Recognition of a DUF4936 family protein by a nanobody

A glutamate projects from a helix of the target, a DUF4936 family protein from Zetaproteobacteria, offering a charged tip for hydrogen bonding and a short hydrocarbon stem for packing. A loop and a strand complete the site. Nothing here has been measured: both the structures and the effects on binding are computed predictions.

Target sequence: MPDAFVWYHASEELEPALLAWMDVVETEAGVRGKLYVRKENEKVTFMECYSDVSSPTILRIEQLAAANTLFTSLTRRCESFIRLDNHAPRYDQ

Starting nanobody: QLQLVESGGGLVQAGGSMRLSCAASRNIGNYYMGWHRQAPGKQRELVAKILGEYSATADSVKGRFTISRDNTKNTVYLQMNSLKVEDTAVYYCAAREVGSSDEYWGQGTQVTVSS

Predicted complex (target, then binder):
Amino acid sequence: MPDAFVWYHASEELEPALLAWMDVVETEAGVRGKLYVRKENEKVTFMECYSDVSSPTILRIEQLAAANTLFTSLTRRCESFIRLDNHAPRYDQ
Amino acid sequence: QLQLVESGGGLVQAGGSMRLSCAASRNIGNYYMGWHRQAPGKQRELVAKILGEYSATADSVKGRFTISRDNTKNTVYLQMNSLKVEDTAVYYCAAREVGSSDEYWGQGTQVTVSS
Repeated sequence: MPDAFVWYHASEELEPALLAWMDVVETEAGVRGKLYVRKENEKVTFMECYSDVSSPTILRIEQLAAANTLFTSLTRRCESFIRLDNHAPRYDQ
Repeated sequence: QLQLVESGGGLVQAGGSMRLSCAASRNIGNYYMGWHRQAPGKQRELVAKILGEYSATADSVKGRFTISRDNTKNTVYLQMNSLKVEDTAVYYCAAREVGSSDEYWGQGTQVTVSS
């Protein structure tokens, strides 16, 4: 299953509310994500990362966000990626 | 490939109402749908958005504009009431698929509010 990455620009004042949002997602969608922040040129970008999530779960998370007034003025951009994984044993030596 | 066609724009007097439509070429259930506008000399701004049953509007149009959708027609609407001269702009329908970087835009429809 792919990983989902949801990013948006927002005020850094929202950090406590966004951390609490990650708890809401775990409670309501059953997925514990990780929240990252990047602060550049007076622009603050947040990224929510969810490992091994199905398309229905991603849609559920985004529907929960759409219902939450925290995100009313924010543009959430959700993108899925297949994780490149080096699990196979190395036998070349 | 998603195609979006706007309709319903035109000239309206201040205080009037107008409804914009955005017809999509396929099912929109997995798409963030939105209306944006661009007034002369200004940056394009989000006016309203909808995903599933949940919608929101920008503060500048709160209480006056309503976004809705009809899944059986793959169509999104923008109902604009109590129009003001400052609402004059080109209005664009936009879509972004959940989980994808793909973004789709209509050609835009002009809304002109005369005093």

Numbering runs sequentially along each chain and follows no antibody scheme. Residues belong to the nanobody unless marked as the target's.

At the outset, Tyr32 of CDR1 hydrogen-bonds to that glutamate, target Glu62, and lies against it. In CDR2, Leu51 also meets the glutamate, Tyr54 rests on target Ala66 and Ala67, and Lys49 hydrogen-bonds to the loop backbone at target Phe71, Thr72 and Leu74. CDR3 follows the target strand. Each mutant is made from and compared with the template, the best design so far.

1. Predicted affinity after replacing threonine 57 with tyrosine and glutamate 97 with threonine is reduced, and the starting design remains the template. Thr57 in CDR2 has no consistent partner, and Glu97 in CDR3 only grazes target Cys78. The mutant cannot be placed reliably on the target, a result these sparse contacts do not explain.

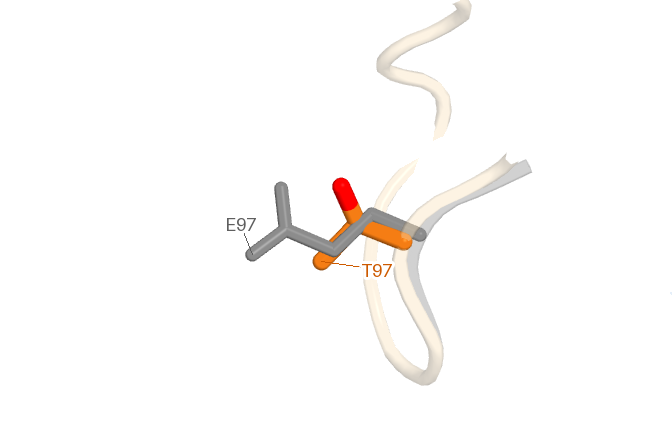
Glutamate 97 to threonine, with the old side chain gray and the new one orange; target residues, blue in other close-ups, are too distant to be drawn. Only one of the repeated predictions is pictured each time, with dashes for its possible hydrogen bonds; some don't hold up in repeat predictions, and the text doesn't count them.

2. Assuming the binder acquires the replacements glutamate 97 to methionine and serine 100 to arginine, the complex is expected to be about as stable as before, so the template stands. Met97 finds no lasting partner. Arg100 keeps the serine's backbone hydrogen bond to target Cys78, probably because a bond between main chains asks little of the side chain.

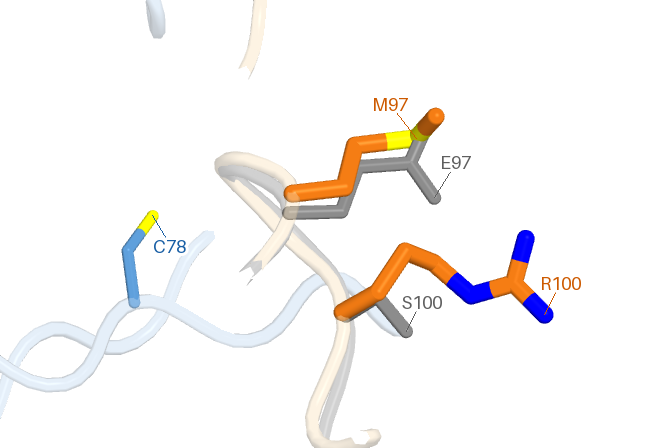
Serine 100 to arginine and glutamate 97 to methionine, with target Cys78.

3. What changing lysine 49 to phenylalanine and glycine 99 to leucine does to predicted binding is weaken it greatly. In the template, Lys49 donates hydrogen bonds to the target loop, while Gly99 pairs backbone to backbone with target Cys78 and Ser80. The mutant has no dependable bound arrangement. Phenylalanine lacks the lysine's donor group and leucine may crowd the strand, so either could be responsible.

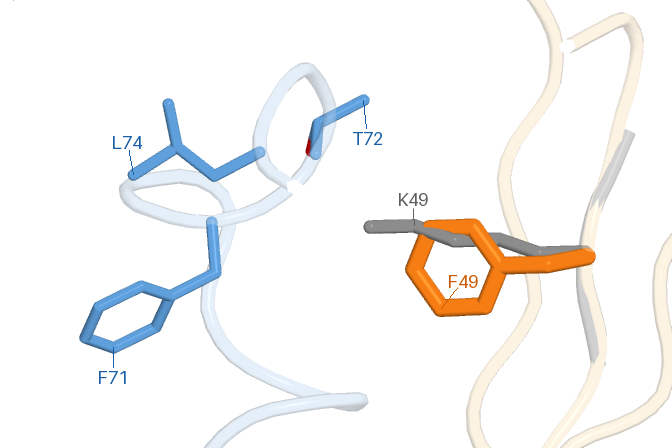
Lysine 49 to phenylalanine, overlaid on the template's pose, with target Phe71, Thr72 and Leu74.

4. Under the replacements glycine 29 to aspartate and serine 101 to glycine, modelled binding is better, and this mutant becomes the template. Position 29 in CDR1 merely brushes target Leu59 before and after. Ser101 rests on target Glu79, whereas Gly101 hardly reaches it or target Cys78, and Ser100 loses its backbone bond to that cysteine. These thinner contacts do not account for the gain, and neither replacement can be credited separately.

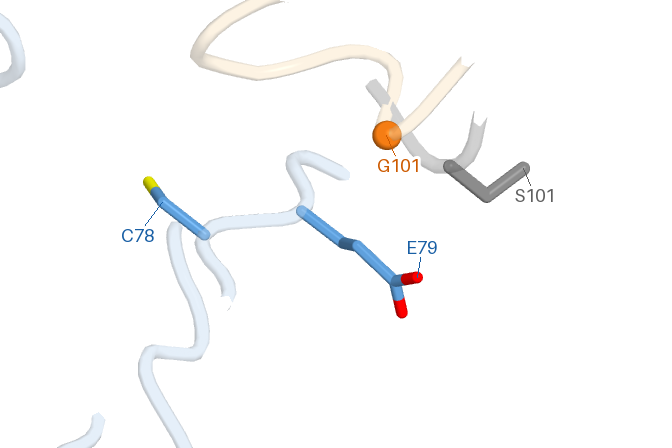
Serine 101 to glycine, with target Cys78 and Glu79.

5. Changing tyrosine 32 to phenylalanine and glycine 99 to glutamate severely weakens predicted binding. No reliable complex emerges. Phenylalanine keeps the ring but lacks the hydroxyl that bonds to target Glu62, while glutamate brings bulk and charge to the spot where glycine pairs with the target strand. Both are plausible causes.

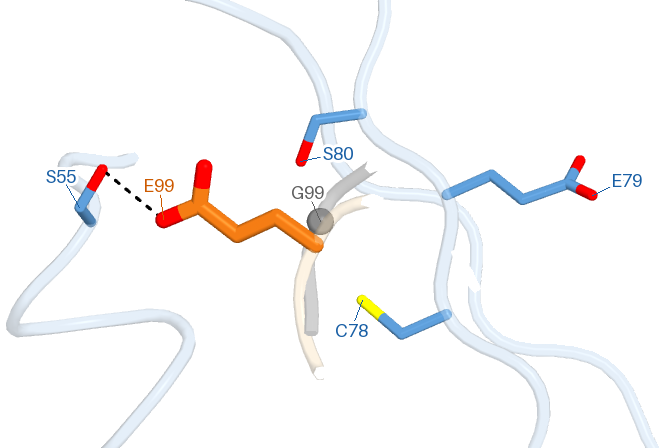
Glycine 99 to glutamate, with target Ser55, Cys78, Glu79 and Ser80.

6. Computed affinity after changing aspartate 29 to tyrosine and arginine 96 to tryptophan is reduced. Tyr29 settles against target Leu59, which the aspartate scarcely meets. Arg96 lies against target Arg77 despite their shared positive charge; Trp96 removes that repulsion and contacts target Thr75 as well as Arg77. The local changes look favorable and leave the loss unexplained.

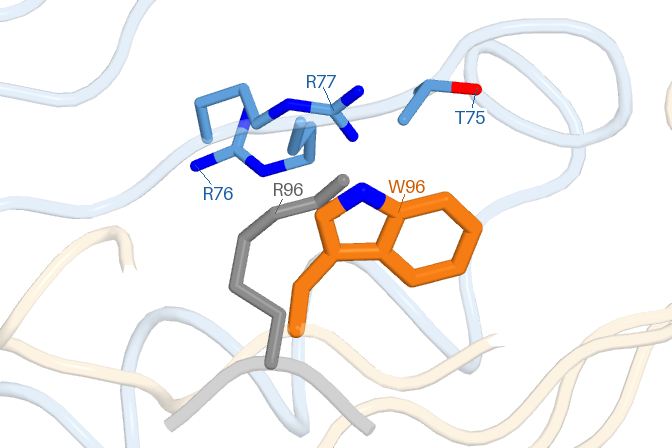
Arginine 96 to tryptophan, with target Thr75, Arg76 and Arg77.

7. Assuming the binder acquires the replacement tyrosine 54 to glycine, the complex is predicted to be far more stable, and the mutant is the new template. The ring's packing on target Ala66 and Ala67 gives way to a glancing contact, and Ala56 now rests on target Thr72. Removing the side chain may let CDR2 seat itself better, or glycine may permit a backbone turn that other residues resist.

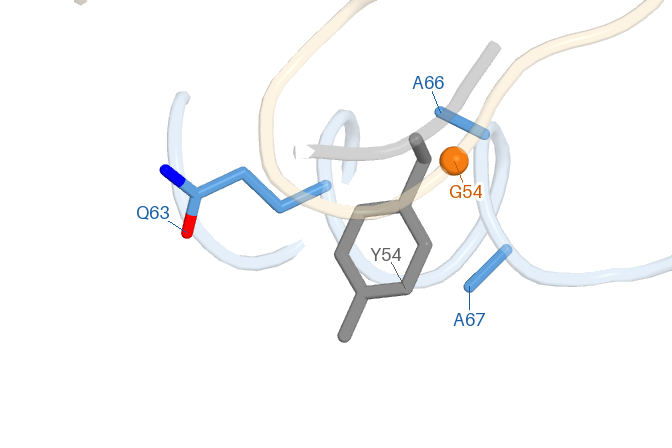
Tyrosine 54 to glycine, with target Gln63, Ala66 and Ala67.

8. The effect of changing tyrosine 32 to phenylalanine and leucine 51 to arginine is to weaken modelled binding sharply. In the template, Leu51 lies along the helix at target Glu62, Gln63 and Ala66, and Tyr32 bonds to the glutamate. Arginine could in principle pair with that acid, yet the mutant finds no convincing position. The missing hydroxyl, a long charged chain in the leucine's place, or both may be the cause.

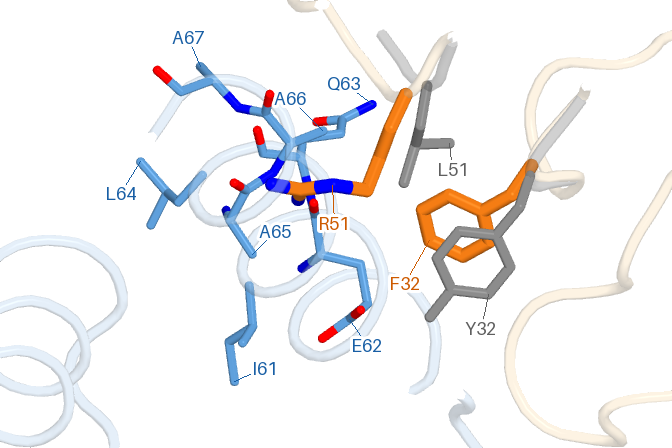
Leucine 51 to arginine and tyrosine 32 to phenylalanine, overlaid on the template's pose, with target Ile61 through Ala67.

9. Under the replacement alanine 56 to isoleucine, predicted binding is far worse. The alanine's methyl group fits against target Thr72, and with isoleucine the binder's placement becomes uncertain. A larger, branched side chain probably lacks room beside the target loop.

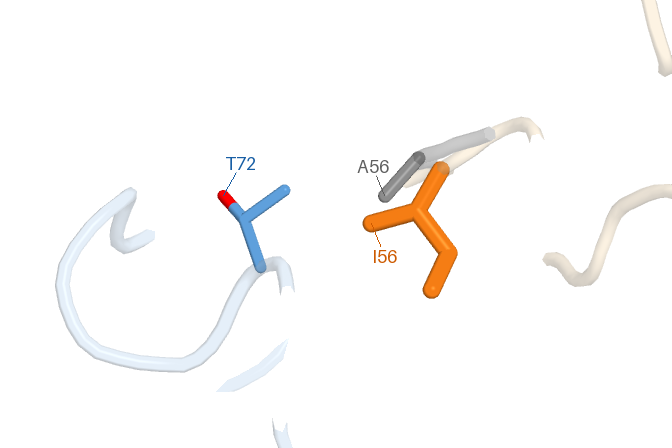
Alanine 56 to isoleucine, with target Thr72.

10. Changing lysine 49 to tyrosine and glycine 99 to asparagine greatly weakens computed binding. The replacements fall on the residues bonded to the target's loop and strand backbones, and no trustworthy complex results. Both new side chains can form hydrogen bonds, which suggests that at one or both positions polarity cannot stand in for the original shape or charge.

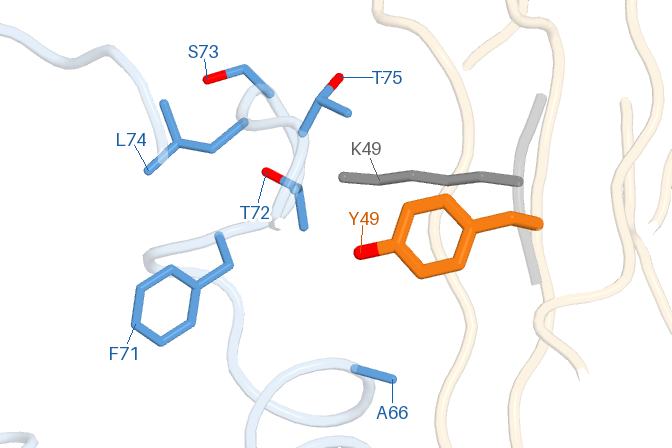
Lysine 49 to tyrosine, with target Ala66 and Phe71 through Thr75.

11. Expected affinity after changing glycine 54 to aspartate is much reduced. Asp54 restores packing on target Ala66 and Ala67, and Glu103 gains a salt bridge to target Arg77, but these do not compensate. Since tyrosine also fares worse than glycine here, the likelier problem is having a side chain at all, rather than its charge.

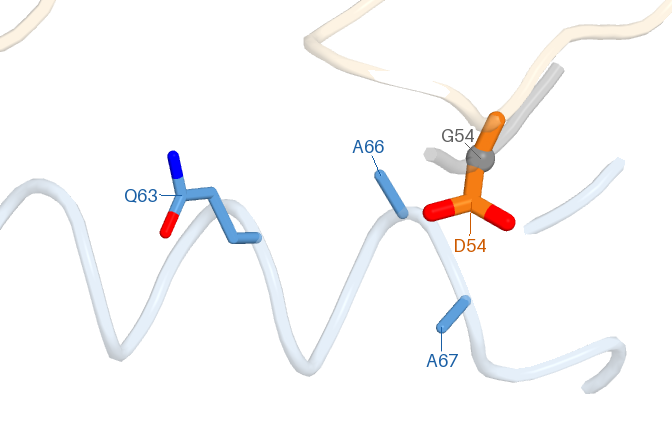
Glycine 54 to aspartate, with target Gln63, Ala66 and Ala67.

12. If the binder acquires the replacement glycine 99 to leucine alone, the modelled complex is less stable. Leu99 meets target Ser55 and Ile58 but gives up the backbone bonds to target Cys78 and Ser80, and Val98 shifts from target Cys78 to target Glu62. Arg96 gains a hydrogen bond to the backbone of target Arg76, and Glu103 a salt bridge to target Arg77. The new contacts apparently do not repay the lost strand pairing.

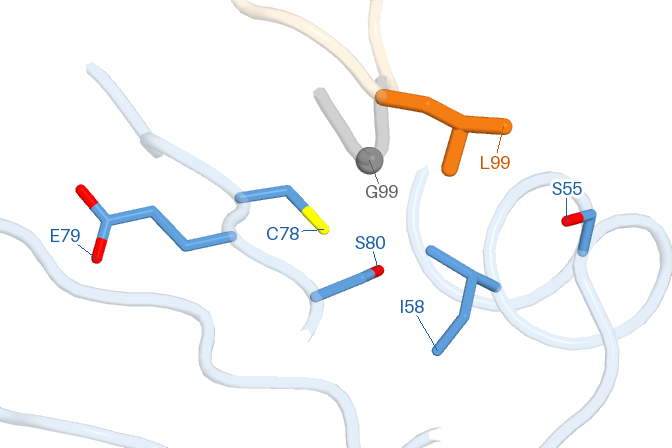
Glycine 99 to leucine, with target Ser55, Ile58 and Cys78 through Ser80.

13. What changing valine 98 to tryptophan does to predicted binding is weaken it drastically. Val98 sits against target Cys78, while the mutant has no well-defined docking position. The large indole ring may keep neighboring Gly99 from reaching the strand.

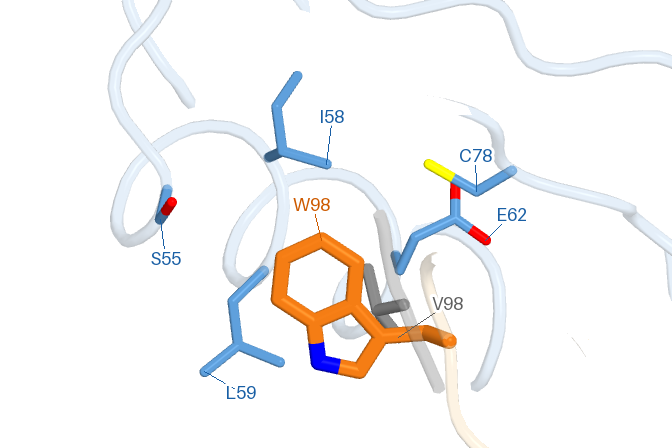
Valine 98 to tryptophan, with target Ser55, Ile58, Leu59, Glu62 and Cys78.

14. Under the replacements glycine 54 to asparagine and arginine 96 to asparagine, computed binding is far worse. Asn54 presses on target Ala66 and Ala67, as tyrosine and aspartate do. Asn96 sheds the repulsion from target Arg77 but also most of the contact. The result fits a preference for glycine at 54, although position 96 may share the cost.

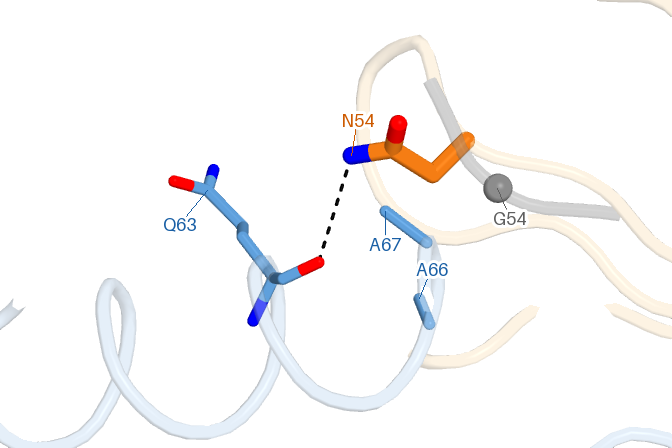
Glycine 54 to asparagine, with target Gln63, Ala66 and Ala67.

15. Changing alanine 56 to aspartate weakens predicted binding. Where alanine rests on target Thr72, Asp56 only skims it and target Ser73, and Lys49 loses its backbone bonds to target Phe71 and Thr72. Like isoleucine, aspartate seems to fit this space poorly, and its charge may also draw the lysine away from the loop.

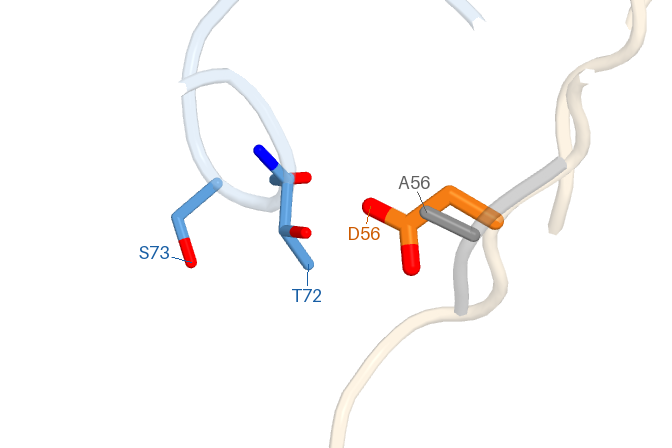
Alanine 56 to aspartate, with target Thr72 and Ser73.

16. Modelled affinity after changing tyrosine 32 to arginine is greatly reduced. Arg32 trades the tyrosine's hydrogen bond and packing at target Glu62 for a salt bridge, but comes near the positive charge of target Arg76. Val98 leaves target Cys78 for the helix, and Gly99 loses its backbone bond to that cysteine. Repulsion and a displaced CDR3 probably outweigh the new ion pair.

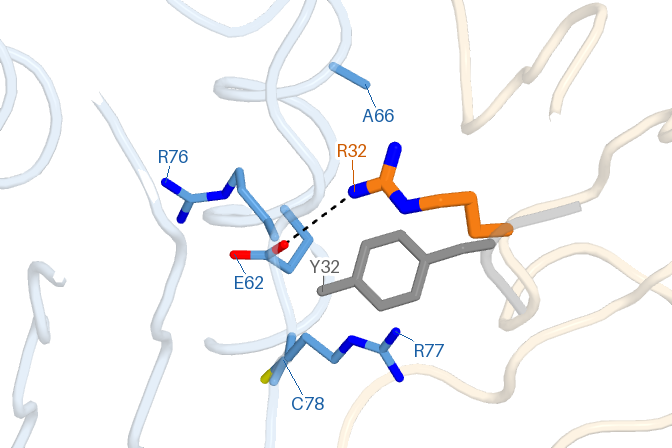
Tyrosine 32 to arginine, with target Glu62, Ala66 and Arg76 through Cys78.

17. Assuming the binder acquires the replacement lysine 49 to isoleucine, the complex is expected to be far less stable. A hydrocarbon side chain cannot hydrogen-bond to the backbone of target Phe71, Thr72 and Leu74, and the bound geometry becomes unreliable. This lone replacement suggests that the lysine's ammonium group is an anchor, consistent with the paired mutants carrying phenylalanine or tyrosine here.

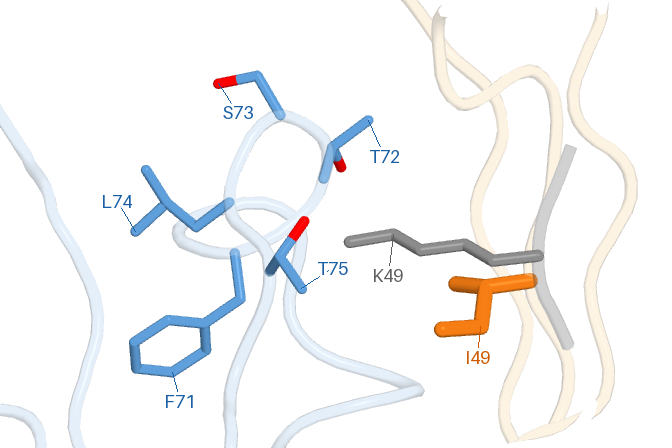
Lysine 49 to isoleucine, with target Phe71 through Thr75.

The best design overall is mutant 7, which carries glycine 29 to aspartate, serine 101 to glycine and tyrosine 54 to glycine. It is predicted to bind far better than the starting nanobody, and its interface is modelled with confidence.

Final nanobody: QLQLVESGGGLVQAGGSMRLSCAASRNIDNYYMGWHRQAPGKQRELVAKILGEGSATADSVKGRFTISRDNTKNTVYLQMNSLKVEDTAVYYCAAREVGSGDEYWGQGTQVTVSS

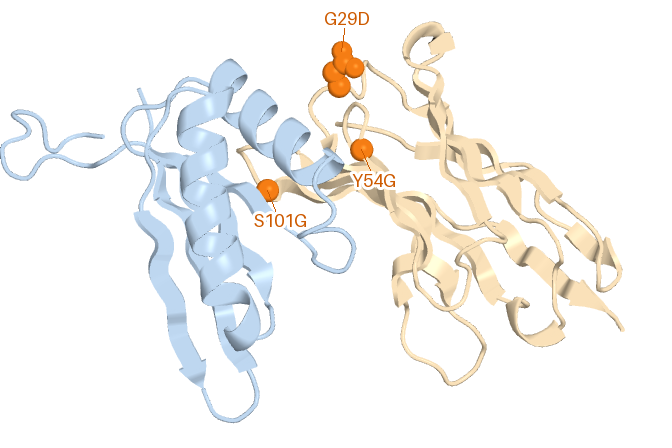
The whole final complex, with the target pale blue, the binder pale orange and the side chains that differ from the start as orange spheres.

The predictions favor a binder that engages the target's helix, loop and strand together. At the helix they favor Tyr32, whose neutral ring and hydroxyl suit target Glu62 better than an arginine does. Nonpolar Leu51 packs alongside, though its contribution is never isolated. At the loop they favor Lys49 as a donor to the target backbone, with a small Ala56 against target Thr72. At the strand they favor a compact Val98 and a Gly99 free to pair with the backbone of target Cys78 and Ser80.

Position 54 does best as glycine, and Asp29 and Gly101 are supported only as a pair. Arg96 is tolerated beside target Arg77, and neither mutant that removes it improves on its template. The changes to avoid are added bulk at 54, 56, 98 or 99, loss of the lysine at 49, and arginine at 32. In these models, extra packing or a new salt bridge does not make up for lost hydrogen bonds to the target's backbone.